# Side-chain replacements in a minibinder against a DUF190 protein

The binder covers a surface of the Nitrososphaerota DUF190 domain-containing protein formed by a β-strand, a neighbouring helix and nearby loops. Nothing here rests on measured binding: all structures and effects are predictions.

Target sequence: MQMDCGSFKIKKLKNSLKYYLPRVEGYLEVIKQLSAEFQGMSLIEFDGYFENKIEPAKYVMAEVHLDILDENKIIEQANCIRTQLNQKSLAIQINNELILVDGN

Starting binder, 92 residues: NPYGIFLVRVIRQEGEYLMQIDLYRASEPGYFTAHAMVYEEIGPGQFVLIAEKVVRINKDNARKELTAFLKKYFSKDTIDRKIDIVLVIMEN

Structure prediction before any mutation:
Amino acid sequence: MQMDCGSFKIKKLKNSLKYYLPRVEGYLEVIKQLSAEFQGMSLIEFDGYFENKIEPAKYVMAEVHLDILDENKIIEQANCIRTQLNQKSLAIQINNELILVDGN
Amino acid sequence: NPYGIFLVRVIRQEGEYLMQIDLYRASEPGYFTAHAMVYEEIGPGQFVLIAEKVVRINKDNARKELTAFLKKYFSKDTIDRKIDIVLVIMEN
């Protein structure tokens, strides 16, 4: 006989947001800033190939799930992060859409 | 999850070992609970938990406590990089 597991509530976090942060000078400060804004963020370190380089670049992927996502605000924030990390391009992913934020 | 939602989850694989550190805020200001886990990859994408530790940390003891647990499985450089992340999160 199965036990009743009690009542429950759900909260659907229907949006996902990922930042692909290169491990360059300033990245710890970016992680600190993101963790102050978002709760429940997963930080996954990985090596990836970017721009057809022979050696993999080192990255931290910061992933968070959100109920409400303001895409324009996130893209503007990503450009600030790109500038802070002195990068020509920064990749983020909003749900199923990879977005490359390039500088001028 | 007995502590609610983590503040941050830090993940890194080095060889056959994968570390996961979930960080939670404790009730006492400046204190946190770290749930550190070590998994071993036993096949492609197949991991088994082989060690874990729940420890109360603050800015002064985090590196010591987490290094003592993780040094059996991971290089010093990898541990230091992950503890650096934990420390900056704890400043929030």

The binder's first strand pairs with the target backbone from Gly40 to Glu45, while its second helix lies against target Ile31, Lys32 and Ser35. Each mutant is compared with the reference, the best design so far, which is initially the starting binder.

## Valine 88 to phenylalanine

Replacing valine 88 with phenylalanine is predicted to impair binding severely. The valine, in the binder's second helix, rests against target Lys32. The mutant cannot be placed confidently on the target, possibly because an aromatic ring is too bulky to fit between the helices.

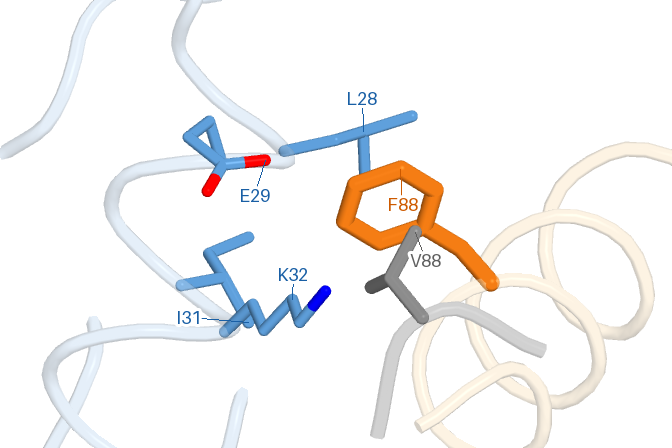
Valine 88 (old side chain, gray) to phenylalanine (new, orange), with target Leu28, Glu29, Ile31 and Lys32 (blue). Dashes in these pictures mark polar contacts in a single prediction; the discussion ignores those that don't recur across predictions.

## Arginine 81 to lysine

The arginine 81 to lysine mutant ranks far lower. From the second helix, the arginine forms a salt bridge with target Glu45 and lies against target Arg23 despite their like charges. Lysine keeps the charge but yields no reliable complex, suggesting that arginine's reach or flat guanidinium group matters.

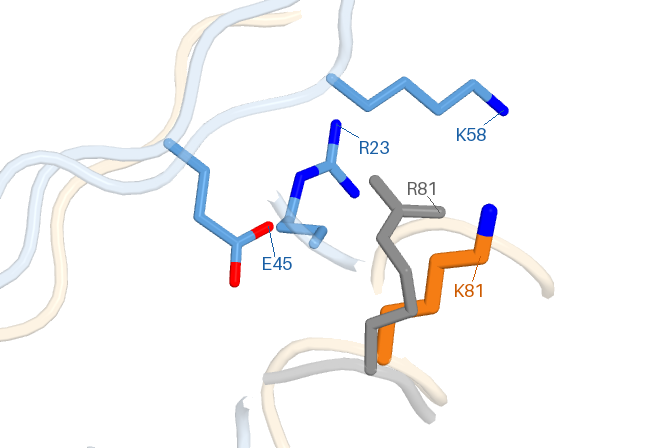
Arginine 81 to lysine, with target Arg23, Glu45 and Lys58.

## Arginine 12 to tyrosine and asparagine 92 to glutamate

Together, arginine 12 to tyrosine and asparagine 92 to glutamate are predicted to be very harmful. In the reference, binder Arg12 on the first strand forms a salt bridge with target Glu45. The binder's terminal Asn92 hydrogen-bonds to target Ser35 and the Lys32 backbone, and touches Ala36. Both sets of polar contacts could suffer, but the mutant's placement is uncertain and the effects cannot be separated.

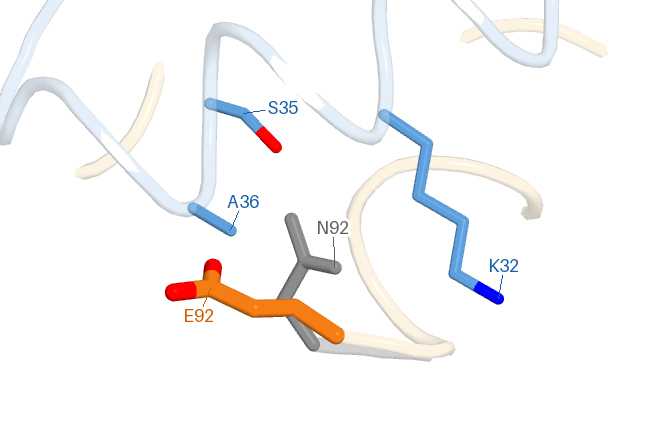
Asparagine 92 to glutamate, with target Lys32, Ser35 and Ala36.

## Isoleucine 89 to serine and asparagine 92 to isoleucine

Combining isoleucine 89 to serine with asparagine 92 to isoleucine ranks far lower. Both original residues meet target Ser35, one by packing from the second helix and the other by hydrogen bonding. No dependable complex emerges. The loss of nonpolar bulk at 89, of the amide at 92, or of both may be responsible.

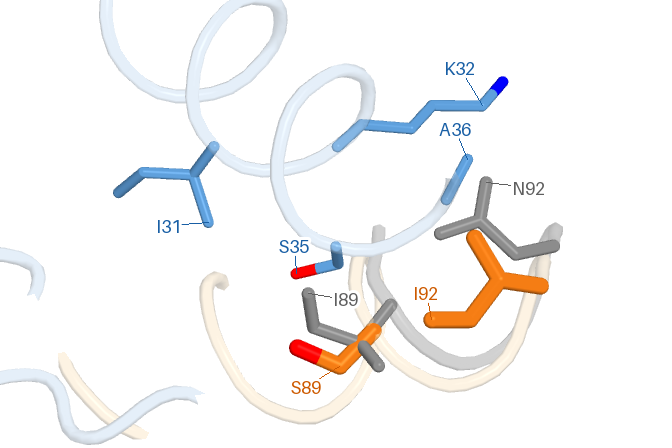
Isoleucine 89 to serine and asparagine 92 to isoleucine, with target Ile31, Lys32, Ser35 and Ala36.

## Glutamine 46 to glutamate and glutamate 91 to alanine

Glutamine 46 to glutamate, paired with glutamate 91 to alanine, is predicted to improve binding. Position 46, on the binder's fourth strand, has no persistent target contact in either form. Alanine 91, in the second helix, gives up a salt bridge with target Lys32, while binder Asn92 shifts its packing from target Ala36 to Lys32. That bridge appears dispensable, although neither replacement can be credited alone. Both are carried into the new reference.

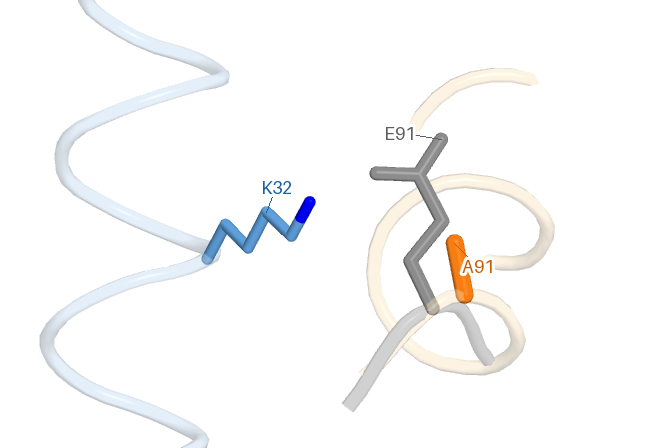
Glutamate 91 to alanine, with target Lys32.

## Leucine 7 to glycine

Changing leucine 7 to glycine is predicted to be very harmful. This first-strand leucine shares a backbone hydrogen bond with target Gly40. Glycine could in principle do the same, but its flexibility may loosen the strand, which would explain why the mutant has no well-defined position on the target.

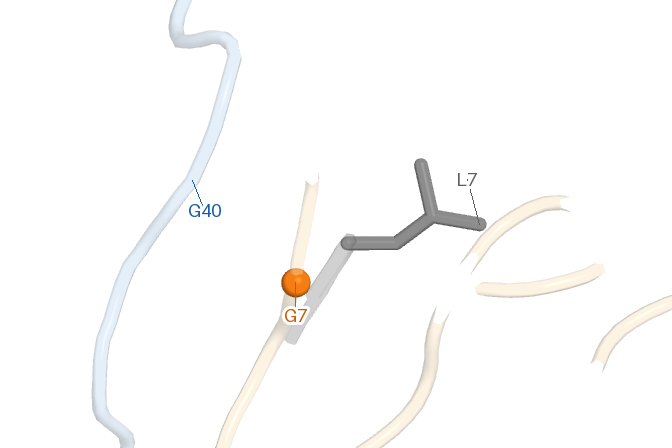
Leucine 7 to glycine, with target Gly40.

## Valine 8 to leucine and arginine 12 to histidine

With valine 8 to leucine and arginine 12 to histidine, the design ranks far lower. On the binder's first strand, Val8 sits against target Leu43, and Arg12 now forms salt bridges with target Glu45 and Asp47. The mutant's binding mode is unresolved. Leucine may crowd the interface, or the shorter, mostly neutral histidine may fail to engage the acidic pair.

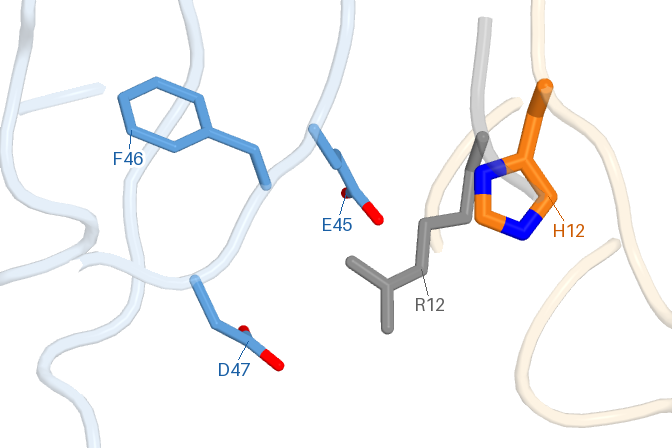
Arginine 12 to histidine, with target Glu45, Phe46 and Asp47.

## Asparagine 92 to threonine

On its own, asparagine 92 to threonine is predicted to impair binding greatly. The asparagine lies against target Lys32 and hydrogen-bonds to its backbone and to Ser35. Threonine is also polar but gives no trustworthy complex, perhaps because its short, branched side chain cannot span both partners.

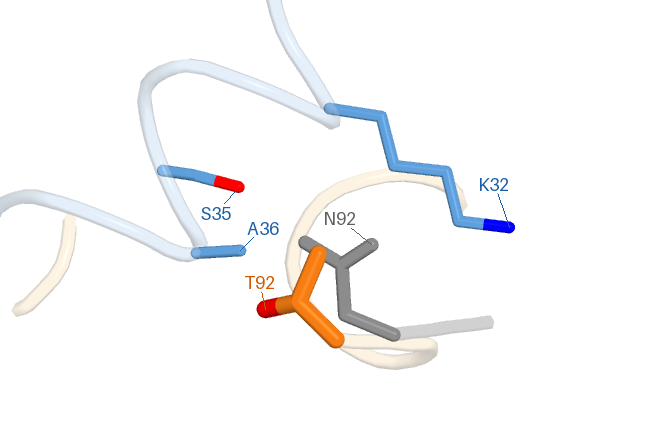
Asparagine 92 to threonine, with target Lys32, Ser35 and Ala36.

## Valine 8 to alanine

The valine 8 to alanine mutant ranks higher and becomes the reference. Whereas valine presses on target Leu43, alanine only grazes Met41 and Leu43. Elsewhere, binder Phe6 gains a backbone hydrogen bond to target Gln39, binder Leu7 gains one with target Met41, and binder Asp84 meets target Leu28. Target Gly40 loses its packing with binder Ile5 and its backbone bond with Phe6. The smaller side chain plausibly lets strand and helix settle into a better fit.

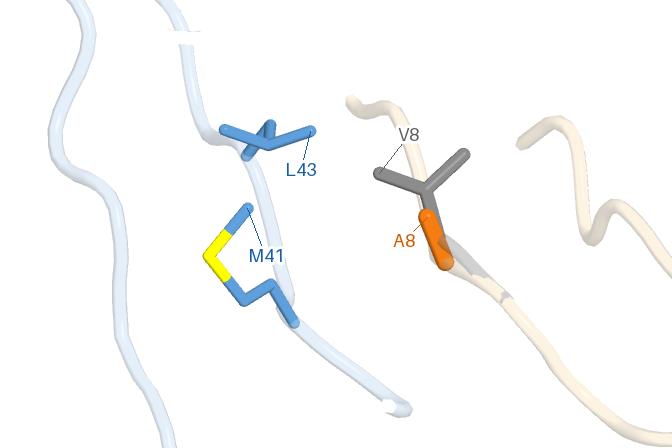
Valine 8 to alanine, with target Met41 and Leu43.

## Glutamate 40 to leucine

Glutamate 40 to leucine is predicted to be harmless, but brings no gain and is not kept. Neither residue makes lasting contact with the target from the binder's third strand, which probably explains the tolerance. The backbone bond between binder Leu7 and target Met41 disappears without evident cost.

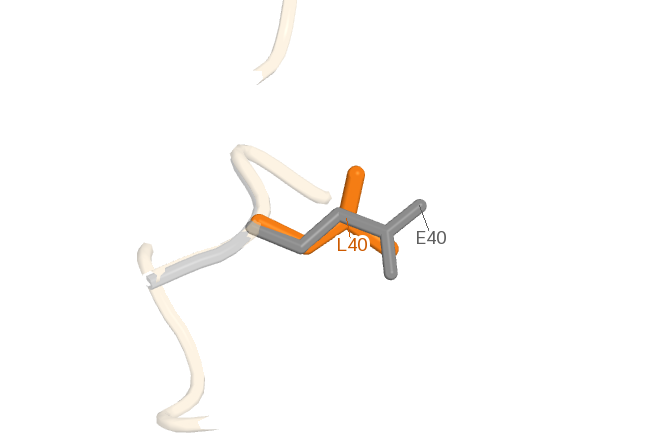
Glutamate 40 to leucine, with no target residue near enough to draw.

## Leucine 7 to glycine alongside alanine 8

Made in the reference that carries Ala8, leucine 7 to glycine again ranks far lower. Here the leucine backbone bonds to both target Gly40 and Met41, while the mutant cannot be positioned reliably. The repeated result supports the inference that this stretch needs a residue that favors a strand.

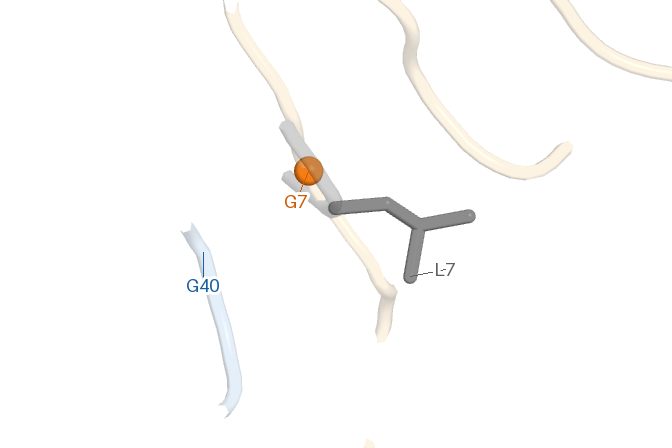
Leucine 7 to glycine, beside target Gly40.

## Valine 10 to threonine

Replacing valine 10 with threonine is predicted to be harmful. The first-strand valine only brushes target Leu43, whereas threonine hydrogen-bonds to that residue's backbone. Meanwhile, binder Lys82 stops packing against target Glu45. The added bond may not repay the cost of removing water from a hydroxyl group.

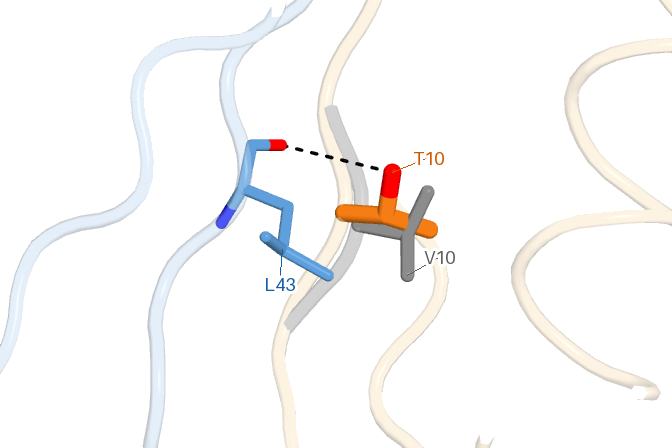
Valine 10 to threonine, with target Leu43.

## Isoleucine 85 to proline

Isoleucine 85 to proline is predicted to impair binding severely. The isoleucine makes a hydrophobic contact with target Ile31, and no convincing complex is obtained with proline. Lacking a backbone amide hydrogen, proline probably distorts the binder's second helix, so this result says little about the ideal side-chain size.

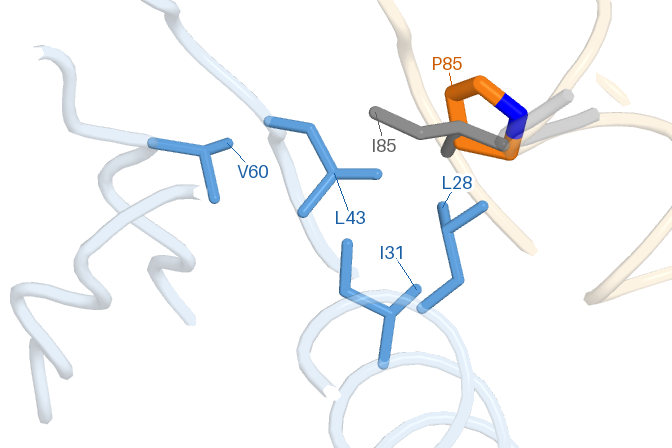
Isoleucine 85 to proline, with target Leu28, Ile31, Leu43 and Val60.

## Isoleucine 89 to asparagine

The isoleucine 89 to asparagine mutant ranks far lower. Isoleucine rests on target Ser35, near the nonpolar Ile31 and Leu43. The mutant's own contacts are uncertain, but a polar amide seems ill suited to these largely hydrophobic surroundings.

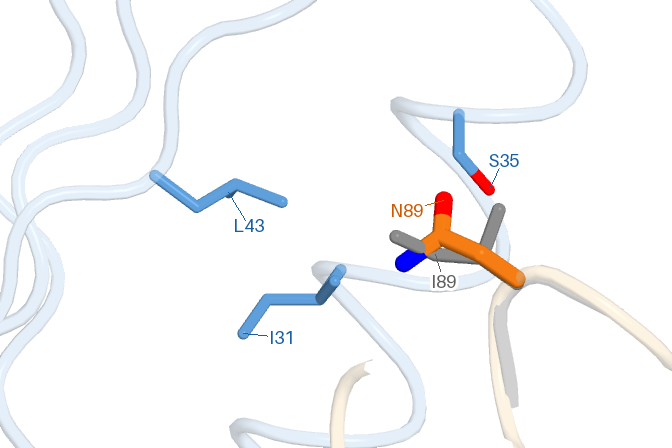
Isoleucine 89 to asparagine, overlaid on the reference pose, with target Ile31, Ser35 and Leu43.

## Lysine 82 to glutamine

Lysine 82 to glutamine is predicted to be helpful and is carried forward. This second-helix position exchanges a salt bridge with target Glu45 for a hydrogen bond and keeps its packing there, while binder Leu7 loses its backbone bond with target Met41. Because binder Arg12 and Arg81 already supply positive charge near Glu45, a neutral partner may ease repulsion.

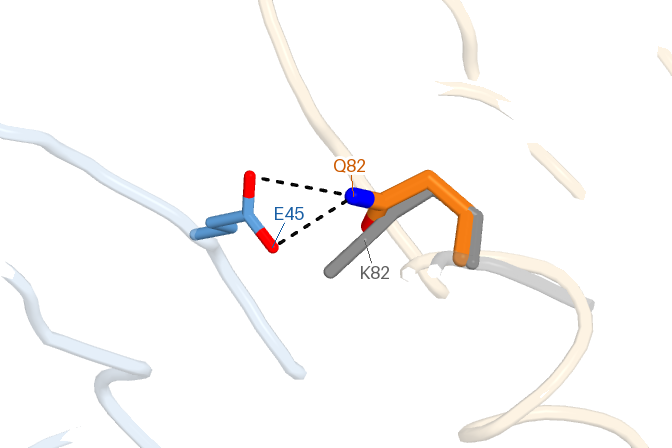
Lysine 82 to glutamine, with target Glu45.

## Arginine 9 to histidine

Changing arginine 9 to histidine leaves the rank about the same, and arginine is retained. Both residues pair with target Met41 and Leu43 through the first strand's backbone, which may explain the tolerance. Histidine adds contact with target Ser42, and binder Ile89 and Asn92 gain packing on target Leu43 and Lys32, respectively. Binder Gln82 loses its packing against target Glu45.

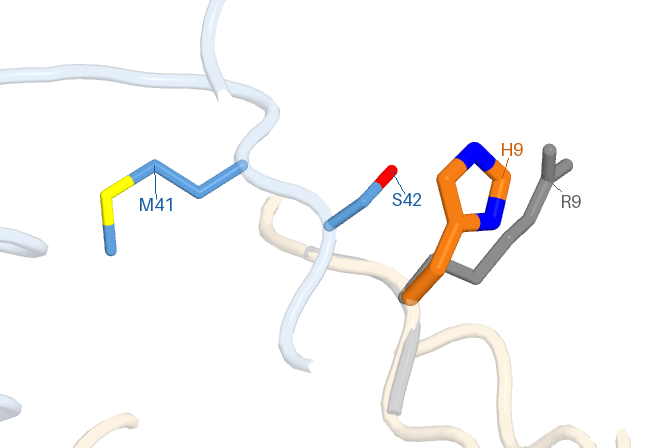
Arginine 9 to histidine, with target Met41 and Ser42.

## Isoleucine 85 to valine

Isoleucine 85 to valine is predicted to be harmless, without displacing the reference. Valine is one carbon smaller but still reaches target Ile31, suggesting that either branched hydrophobic residue suffices.

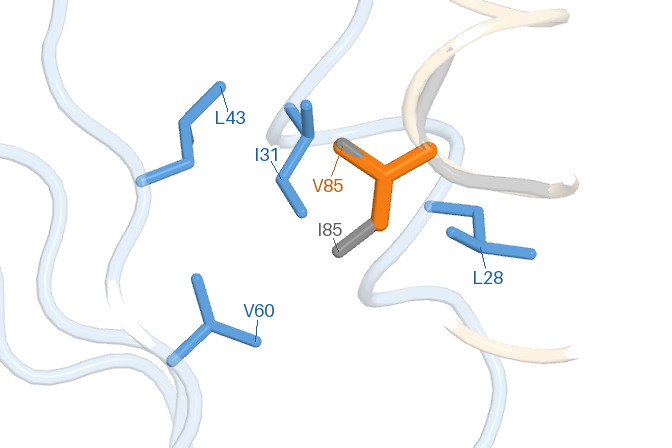
Isoleucine 85 to valine, with target Leu28, Ile31, Leu43 and Val60.

## Isoleucine 11 to arginine

The isoleucine 11 to arginine mutant ranks about level with the reference and is not adopted. This first-strand position keeps its backbone bonds with target Leu43 and Glu45 and its packing against Ile44, presumably through arginine's aliphatic stem. Binder Ile89 gains contact with target Ile31, while binder Phe6 loses its bond to target Gln39.

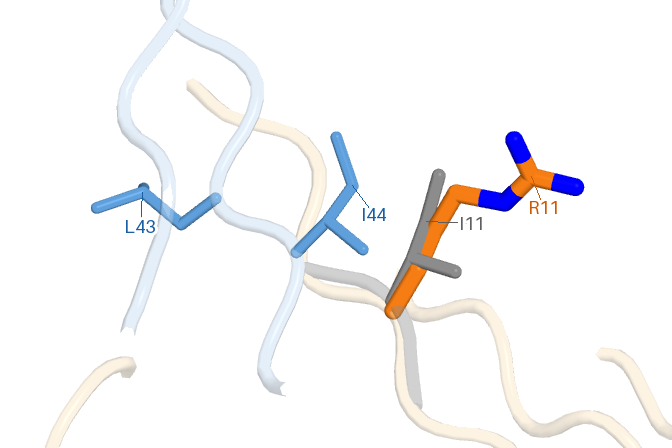
Isoleucine 11 to arginine, with target Leu43 and Ile44.

## The design with Ala8, Glu46, Gln82 and Ala91

The best design overall combines valine 8 to alanine, glutamine 46 to glutamate, lysine 82 to glutamine and glutamate 91 to alanine. It ranks far higher than the starting binder, and its interface is predicted with confidence.

Final sequence: NPYGIFLARVIRQEGEYLMQIDLYRASEPGYFTAHAMVYEEIGPGEFVLIAEKVVRINKDNARKELTAFLKKYFSKDTIDRQIDIVLVIMAN

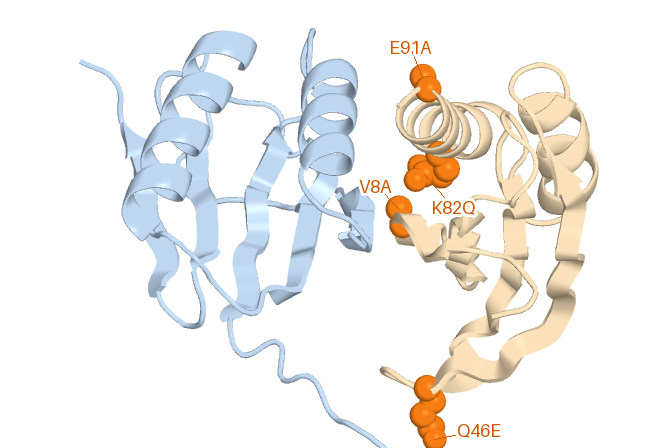
The final complex, with the target pale blue, the binder pale orange and the replaced side chains as orange spheres.

The predictions favor a binder that pairs with the target backbone through positions 7, 9 and 11. Histidine at 9 and arginine at 11 are tolerated, but leucine is strongly preferred to glycine at 7. Between these positions, a small alanine suits 8, and nonpolar valine suits 10 better than threonine. Around target Glu45 and Asp47, the favored arrangement is arginine at binder positions 12 and 81 with neutral glutamine at 82, although the evidence for Arg12 comes only from double mutants.

Against the target helix, the predictions favor branched hydrophobic side chains on the binder: isoleucine or valine at 85, valine at 88 and isoleucine at 89, followed by a hydrogen-bonding asparagine at 92. Along this face they argue against lysine at 81, proline at 85, a bulky ring at 88, a polar residue at 89 and threonine at 92.